The target is Elongin-B from Ecdysozoa.

Target sequence: MDVFLMVRRKKLSIFTDCKDNTSVFELKKIIEGILKVPPENQQLFNKDNILMEDDKSLAEYGLTSIVAKAQCPATVGLAIRMDNGEFEPLEITPLSSPPDLPYVMKSQETNGQEQTS

Starting binder sequence: DEEEEELIELLRELAEEMERTDDVDELLELILEALEEIMRFASPPQKEFMEEYKNTFGIMMANDVHASKKLLREFFKEMISDFFRFLEEEDEDD

Here is the predicted structure of the unmutated complex.
């Protein structure tokens, strides 16, 4: 069964697909292909911030086709090993808080026509 | 009605292009075009229904993003399928 994921680290987003029987290690290899970071320098976390073990499947951490869909991919957190040999803290910059955006600029175009019928 | 038929024809053409295109940036542009046309046409209930697609797509368009082509094609397919299903239900029920 296809599983669609959004791997998140700070402002980074990786939208990827795999299978529910894919191991955590195999997901790290997919990420290695994109980021050039070897699996031993990666930590992956499910949405409850539980560190996922390499030899477990994604389904064992609740990442199944029922919840991880293309229109709403399941989130996996990523932390990378630092130069000092320790892993950075898991940090995800919020993406979809829809802030109040000013629409005043669009209204300005309407006023510029001078035909207020 | 005429506007609905024009939209349906456009979305079918975009769907064909999604299957022929093998470039992520072009796939994203096709999704954007389809979504913009849907949101321009959609009634308030249809816009609310499509909000999930709009939110997820907004993330895909952010900086520092990598996206698989399979995910993008599935996203488009589901988006179009859901919208067409919504249109059919309105025509038959109303």
């Amino acid at each position: 069964m296809d599983v669609f994921l959004m791997v998140r680290r700070k402002k980074l987003s990786i939208f990827t697909d795999c299978k529910d029987n894919t191991s955590v290690f195999e997901l790290k290899k997919i990420i290695e292909g994109i980021l050039k970071v070897p699996p031993e320098n990666q930590q992956l976390f499910n949405k409850d911030n539980i560190l996922m073990e390499d030899d477990k499947s994604l389904a064992e951490y609740g990442l199944t086709s029922i919840v991880a869909k293309a229109q709403c991919p399941a989130t996996v957190g990523l932390a990378i090993r630092m130069d000092n040999g320790e892993f950075e803290p898991l940090e995800i910059t919020p993406l979809s808080s829809p802030p109040d955006l000013p629409y005043v600029m669009k209204s300005q175009e309407t006023n510029g026509q001078e035909q207020t019928s | 009605d005429e506007e609905e038929e024009e939209l349906i024809e456009l979305l079918r053409e975009l769907a064909e292009e999604m299957e022929r295109t093998d470039d992520v940036d072009e796939l994203l542009e096709l999704i954007l075009e389809a979504l913009e046309e849907i949101m321009r046409f959609a009634s308030p209930p249809q816009k609310e229904f499509m909000e999930e697609y709009k939110n997820t797509f907004g993330i895909m368009m952010a900086n520092d993003v990598h996206a698989s082509k399979k995910l993008l094609r599935e996203f488009f397919k589901e988006m179009i399928s859901d919208f067409f299903r919504f249109l059919e239900e309105e025509d038959e029920d109303d």

All structures and binding effects described here were inferred by computation rather than observed.

The first variant changed binder lysine 70 to arginine and was predicted to diminish binding. Lys70, in helix 4, formed a salt bridge with target Asp2 and lay against Asp17, near the like-charged Lys19. Arginine bridged to both aspartates, so the contacts did not explain the loss.

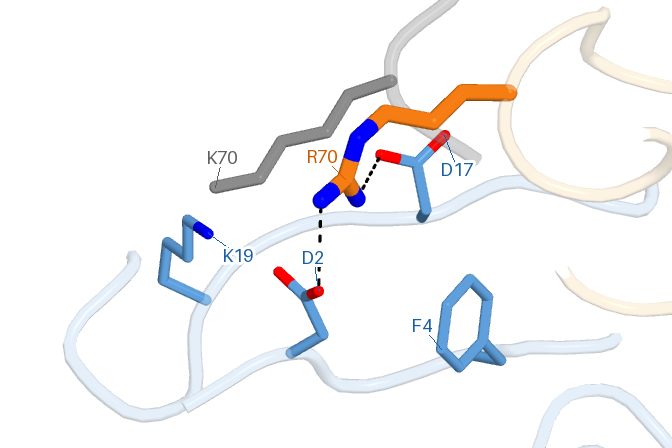
Lysine 70 to arginine near target Asp2, Asp17 and Lys19, with the old side chain gray, the new one orange and target residues blue. Only one of the repeated predictions is pictured each time, with dashes for its possible hydrogen bonds; the text follows the consensus of the predictions, so the two can differ.

Changing binder leucine 71 to lysine was predicted to diminish binding sharply. This helix 4 leucine had rested on target Phe4, Phe15 and Thr16, and the variant could not be placed reliably. A charge was probably costly on that largely nonpolar patch.

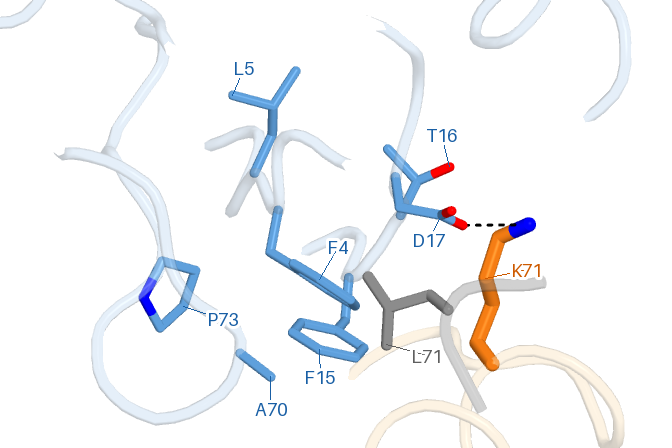
Leucine 71 to lysine beside target Phe4, Phe15 and Thr16.

A variant combining tyrosine 53 to phenylalanine, isoleucine 59 to valine and leucine 71 to glutamine underperformed badly in silico. From binder helix 3, Tyr53 had touched target Gln71, and Ile59 target Phe15 and Leu95. No trustworthy binding arrangement emerged, and no single edit could be blamed.

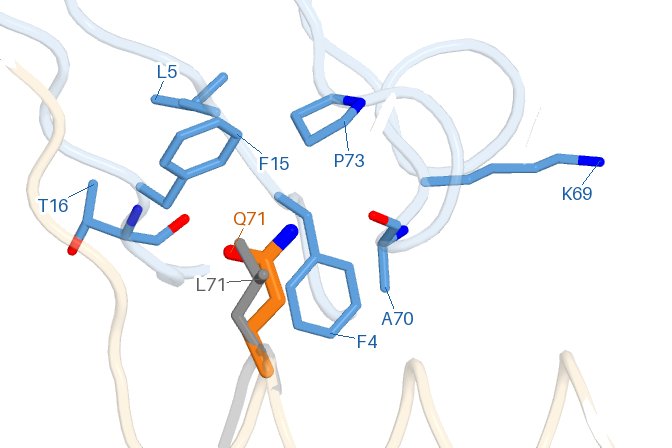
Leucine 71 to glutamine, overlaid on the earlier pose, near target Phe4, Phe15 and Thr16.

With binder isoleucine 59 to arginine, predicted affinity was essentially unchanged. Arginine kept target Leu95 and exchanged Phe15 for Met6, while approaching the positive Arg8. Its long aliphatic stem may have substituted for isoleucine.

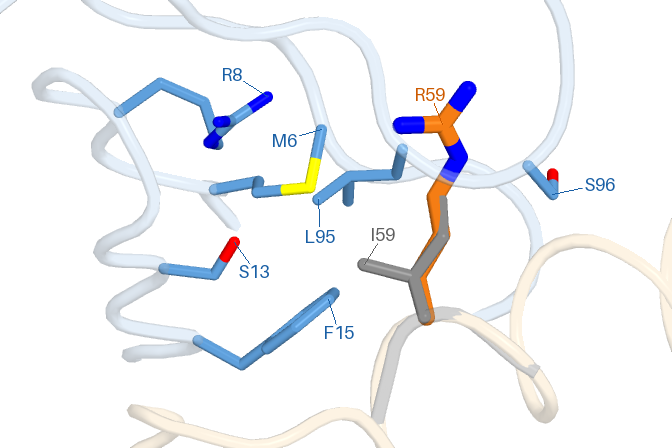
Isoleucine 59 to arginine among target Met6, Arg8, Phe15 and Leu95.

Binder leucine 71 to threonine was predicted to boost binding, and this variant became the best design so far. Threonine gave up target Phe4, retained Phe15 and Thr16, and added a hydrogen bond to Asp17. Its methyl and hydroxyl groups plausibly suited this border between nonpolar and charged surface.

The binder also shifted, which may have contributed. Its Tyr53 gained contact with target Ala70 and a hydrogen bond to Gln71, while its Ile59 left Phe15 and its Asp64 lost Leu12 and a backbone hydrogen bond to Ser13.

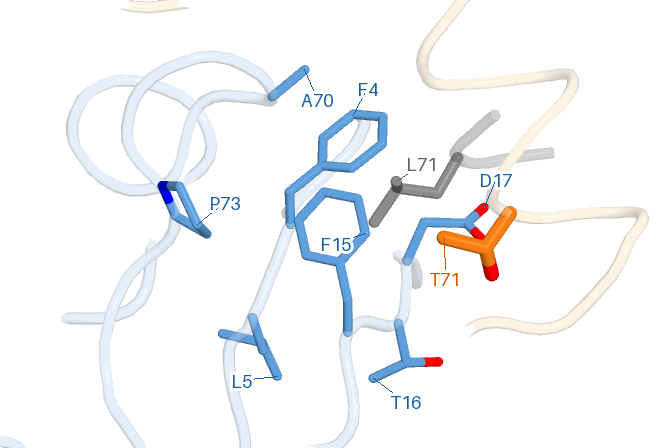
Leucine 71 to threonine beside target Phe4, Phe15, Thr16 and Asp17.

Valine 65 to isoleucine, in the binder loop between helices 3 and 4, was inferior by the score to the Thr71 design. Both side chains touched target Met6, Ser13, Ile14 and Phe15. The added carbon reached no new partner and perhaps crowded the site.

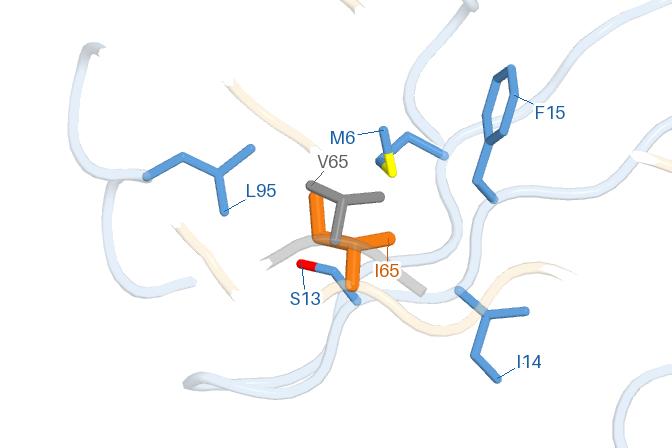
Valine 65 to isoleucine against target Met6, Ser13, Ile14 and Phe15.

Next door, histidine 66 to isoleucine made no appreciable difference in silico. Both residues lay against target Ile14 and Ile34 and formed backbone hydrogen bonds with Ser13 and Phe15. Such bonds need no particular side chain, which may explain the tolerance.

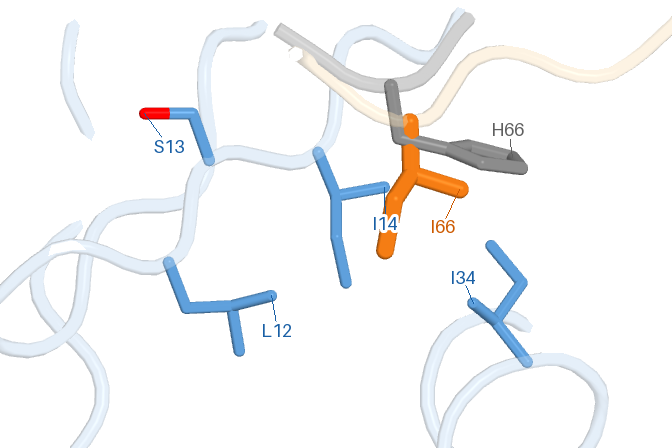
Histidine 66 to isoleucine near target Ser13, Ile14 and Ile34.

Predicted binding also held steady for binder isoleucine 59 to leucine. Ile59 now sat against target Pro98, whereas leucine reached Leu95, apparently trading one nonpolar contact for a comparable one.

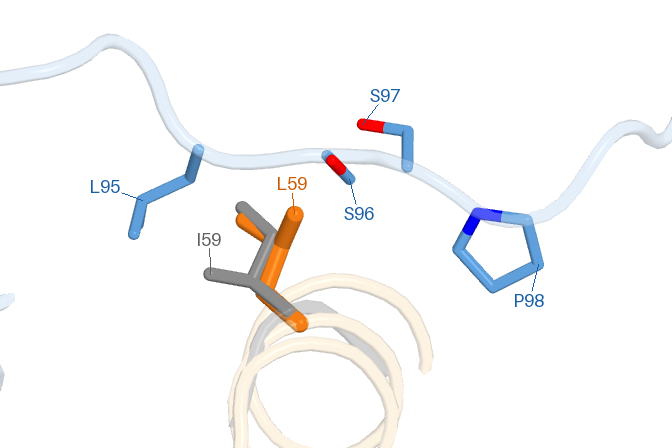
Isoleucine 59 to leucine near target Leu95 and Pro98.

Predicted affinity was much lower when binder tyrosine 53 to glycine, isoleucine 59 to methionine and glutamate 74 to histidine came together. Glycine lost the hydrogen bond to target Gln71 and the contact with Ala70. Methionine touched Leu95 and Pro98, and histidine, in helix 4, hydrogen-bonded to Asp2 as the binder moved. Replacing a ring with helix-destabilizing glycine was a plausible cause, though it was not isolated.

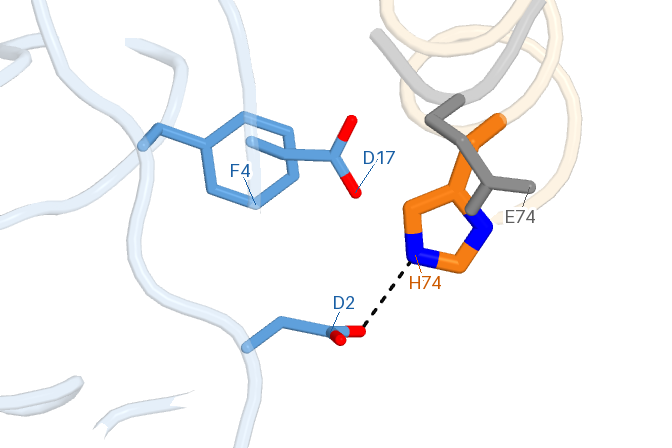
Glutamate 74 to histidine near target Asp2, Phe4 and Asp17.

Another variant, with binder tyrosine 53 to arginine, methionine 60 to valine and histidine 66 to threonine, was far inferior by the score. Arginine still touched target Gln71 but lost that hydrogen bond and Ala70. Valine, in helix 3, stayed on Phe15, while threonine kept the backbone bonds but missed Ile34. Either loss could have mattered.

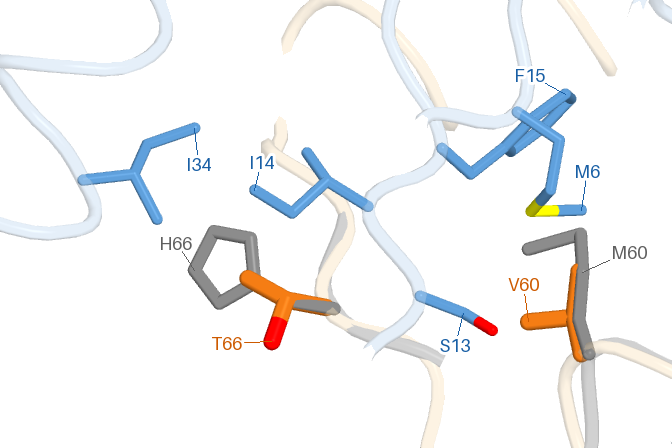
Histidine 66 to threonine and methionine 60 to valine near target Ile14, Phe15 and Ile34.

Binder glutamate 74 to arginine left predicted affinity about level. A likely repulsion from target Asp2 became a salt bridge, and contact with Phe4 remained. Proximity to the positive Lys19 and lost packing on Asp17 and, through binder Ile59, on Pro98 may have offset that gain.

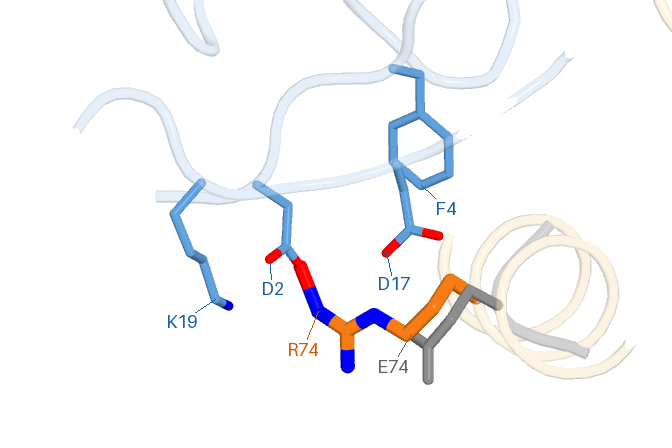
Glutamate 74 to arginine among target Asp2, Phe4, Asp17 and Lys19.

Glutamate 36 to tryptophan, in binder helix 2, was neutral by the score. Glutamate had no consistent partner, whereas tryptophan met target Tyr103, and binder Leu32 reached Pro102. These outlying contacts seemed to add little.

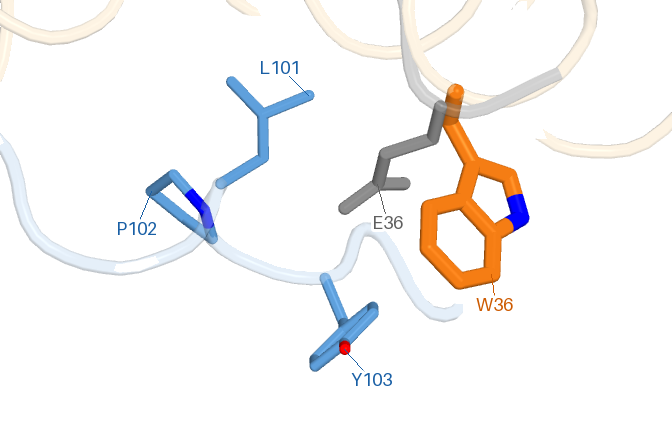
Glutamate 36 to tryptophan near target Pro102 and Tyr103.

Changing glutamate 78 to proline in binder helix 4 had little predicted effect. Proline only grazed target Phe4 and Ala70, where glutamate had packed, but removed a negative charge near Asp2. The two effects may have cancelled.

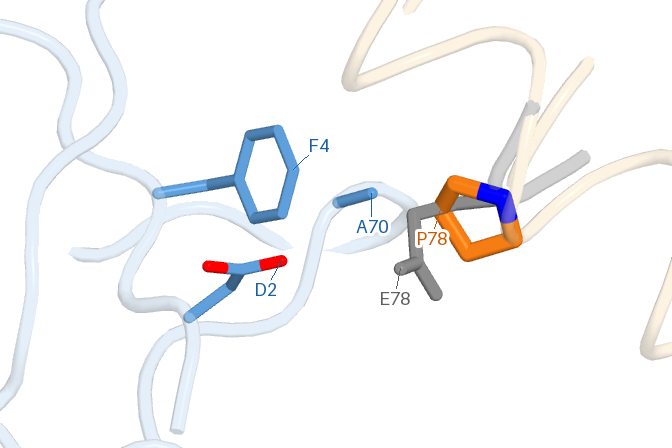
Glutamate 78 to proline near target Asp2, Phe4 and Ala70.

Three helix 4 edits, glutamate 74 to methionine, phenylalanine 75 to alanine and aspartate 82 to alanine, were together predicted to diminish binding greatly. Methionine lay against target Asp2, Phe4 and Asp17, Ala75 kept Phe15 but lost Ala70, and position 82 lost a marginal contact with Gln71. The binder shifted, and its Val65 left Ile14 and Phe15. Removing the aromatic ring may have undermined this packing, but that edit was not tested alone.

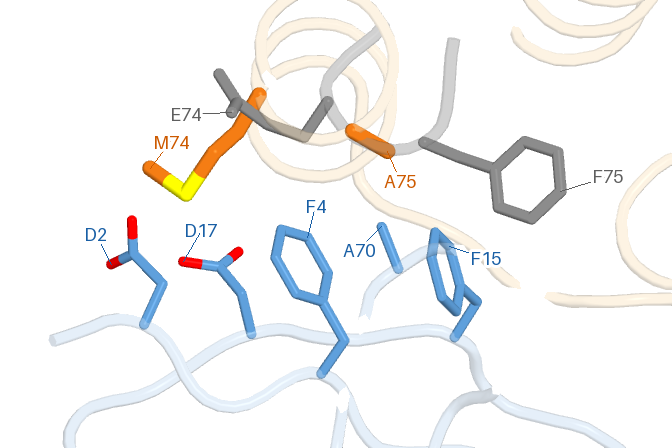
Glutamate 74 to methionine and phenylalanine 75 to alanine near target Asp2, Phe4, Phe15 and Ala70.

Lysine 54 to alanine, in binder helix 3, performed about as well in silico as the best design so far. Contact with target Leu101 faded, while a shift brought binder Ala62 onto Pro98. The lysine appeared dispensable.

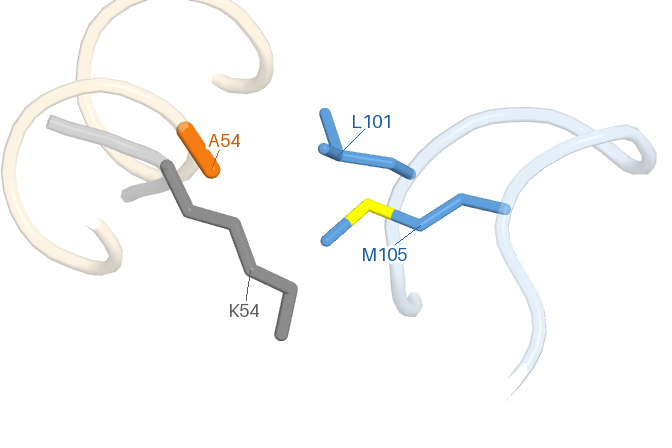
Lysine 54 to alanine near target Leu101 and Met105.

Combining binder histidine 66 to isoleucine, alanine 67 to valine and glutamate 74 to arginine gave higher predicted affinity, and all three edits were carried forward. Ile66 preserved the loop's contacts, Val67 offered target Phe15 a larger nonpolar side chain, and Arg74 bridged to Asp2 while touching Phe4 and Asp17. Since Ile66 and Arg74 had each been neutral alone, the gain could have come from valine or from the combination.

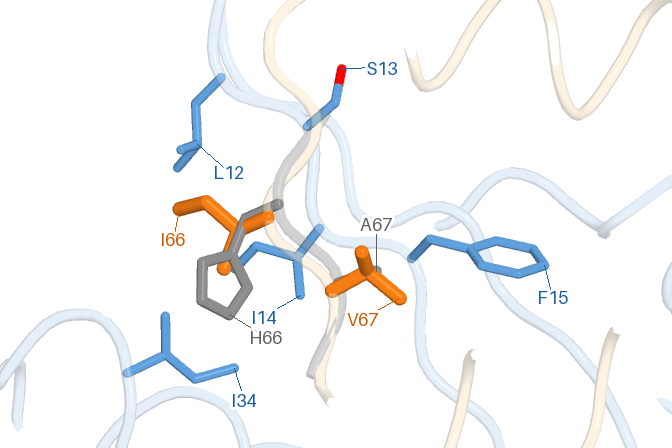
Histidine 66 to isoleucine and alanine 67 to valine beside target Ile14, Phe15 and Ile34.

Against this new best design, binder isoleucine 59 to methionine, valine 65 to tyrosine and threonine 71 to asparagine underperformed severely in silico. Methionine exchanged target Pro98 for Leu95. Tyrosine, perhaps too bulky for valine's site, merely brushed Ser13, and asparagine lost the hydrogen bond to Asp17. The binder moved and its Lys70 lost a salt bridge to Asp17, leaving several possible causes.

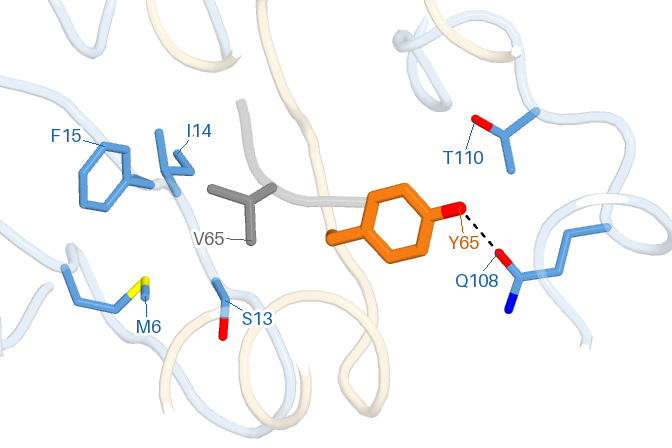
Valine 65 to tyrosine near target Met6, Ser13, Ile14 and Phe15.

A variant with binder glutamate 52 to lysine, tyrosine 53 to asparagine and isoleucine 59 to leucine, all in helix 3, had lower predicted affinity. Positions 52 and 53 still touched target Gln71, but asparagine lacked tyrosine's hydrogen bond and Ala70 contact. Leucine again traded Pro98 for Leu95, previously a neutral exchange, so suspicion fell on the other two edits.

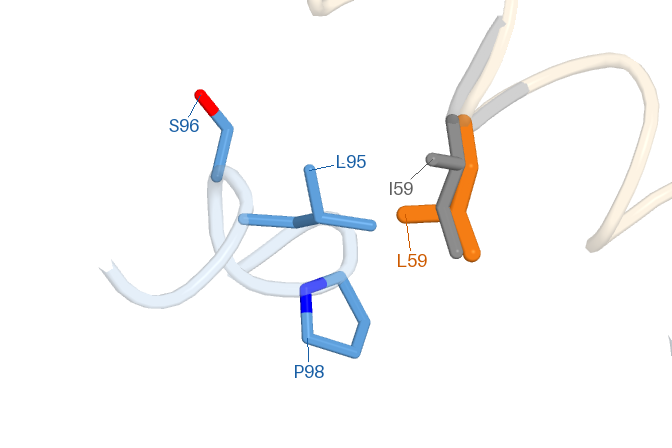
Isoleucine 59 to leucine beside target Leu95, Ser96 and Pro98.

The best design overall carried Ile66, Val67, Thr71 and Arg74. It was far superior to the start by the score, with a confidently predicted interface.

Final binder sequence: DEEEEELIELLRELAEEMERTDDVDELLELILEALEEIMRFASPPQKEFMEEYKNTFGIMMANDVIVSKKTLRRFFKEMISDFFRFLEEEDEDD

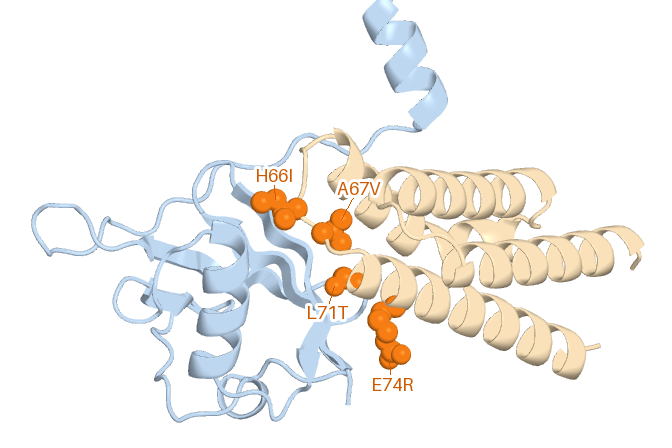
The final complex, with the target pale blue, the binder pale orange and side chains differing from the start as orange spheres.

The predictions favored a binder that paired its backbone with target Ser13 and Phe15 through position 66, where histidine or isoleucine also covered Ile34. Around target Phe15 they favored nonpolar side chains, represented by binder Met60, Val65, Val67 and Phe75. Beside target Asp17 and Asp2, the preferred design had a small hydrogen-bonding threonine at 71, lysine at 70 and arginine at 74, while its Tyr53 and Thr56 hydrogen-bonded to target Gln71.

Binder positions 36, 54, 59 and 78 tolerated the single edits tried, without predicted gain. The predictions argued against lysine at 71, arginine at 70 and larger residues at 65. They also disfavored replacing Tyr53 or Phe75, although that evidence came only from combined edits.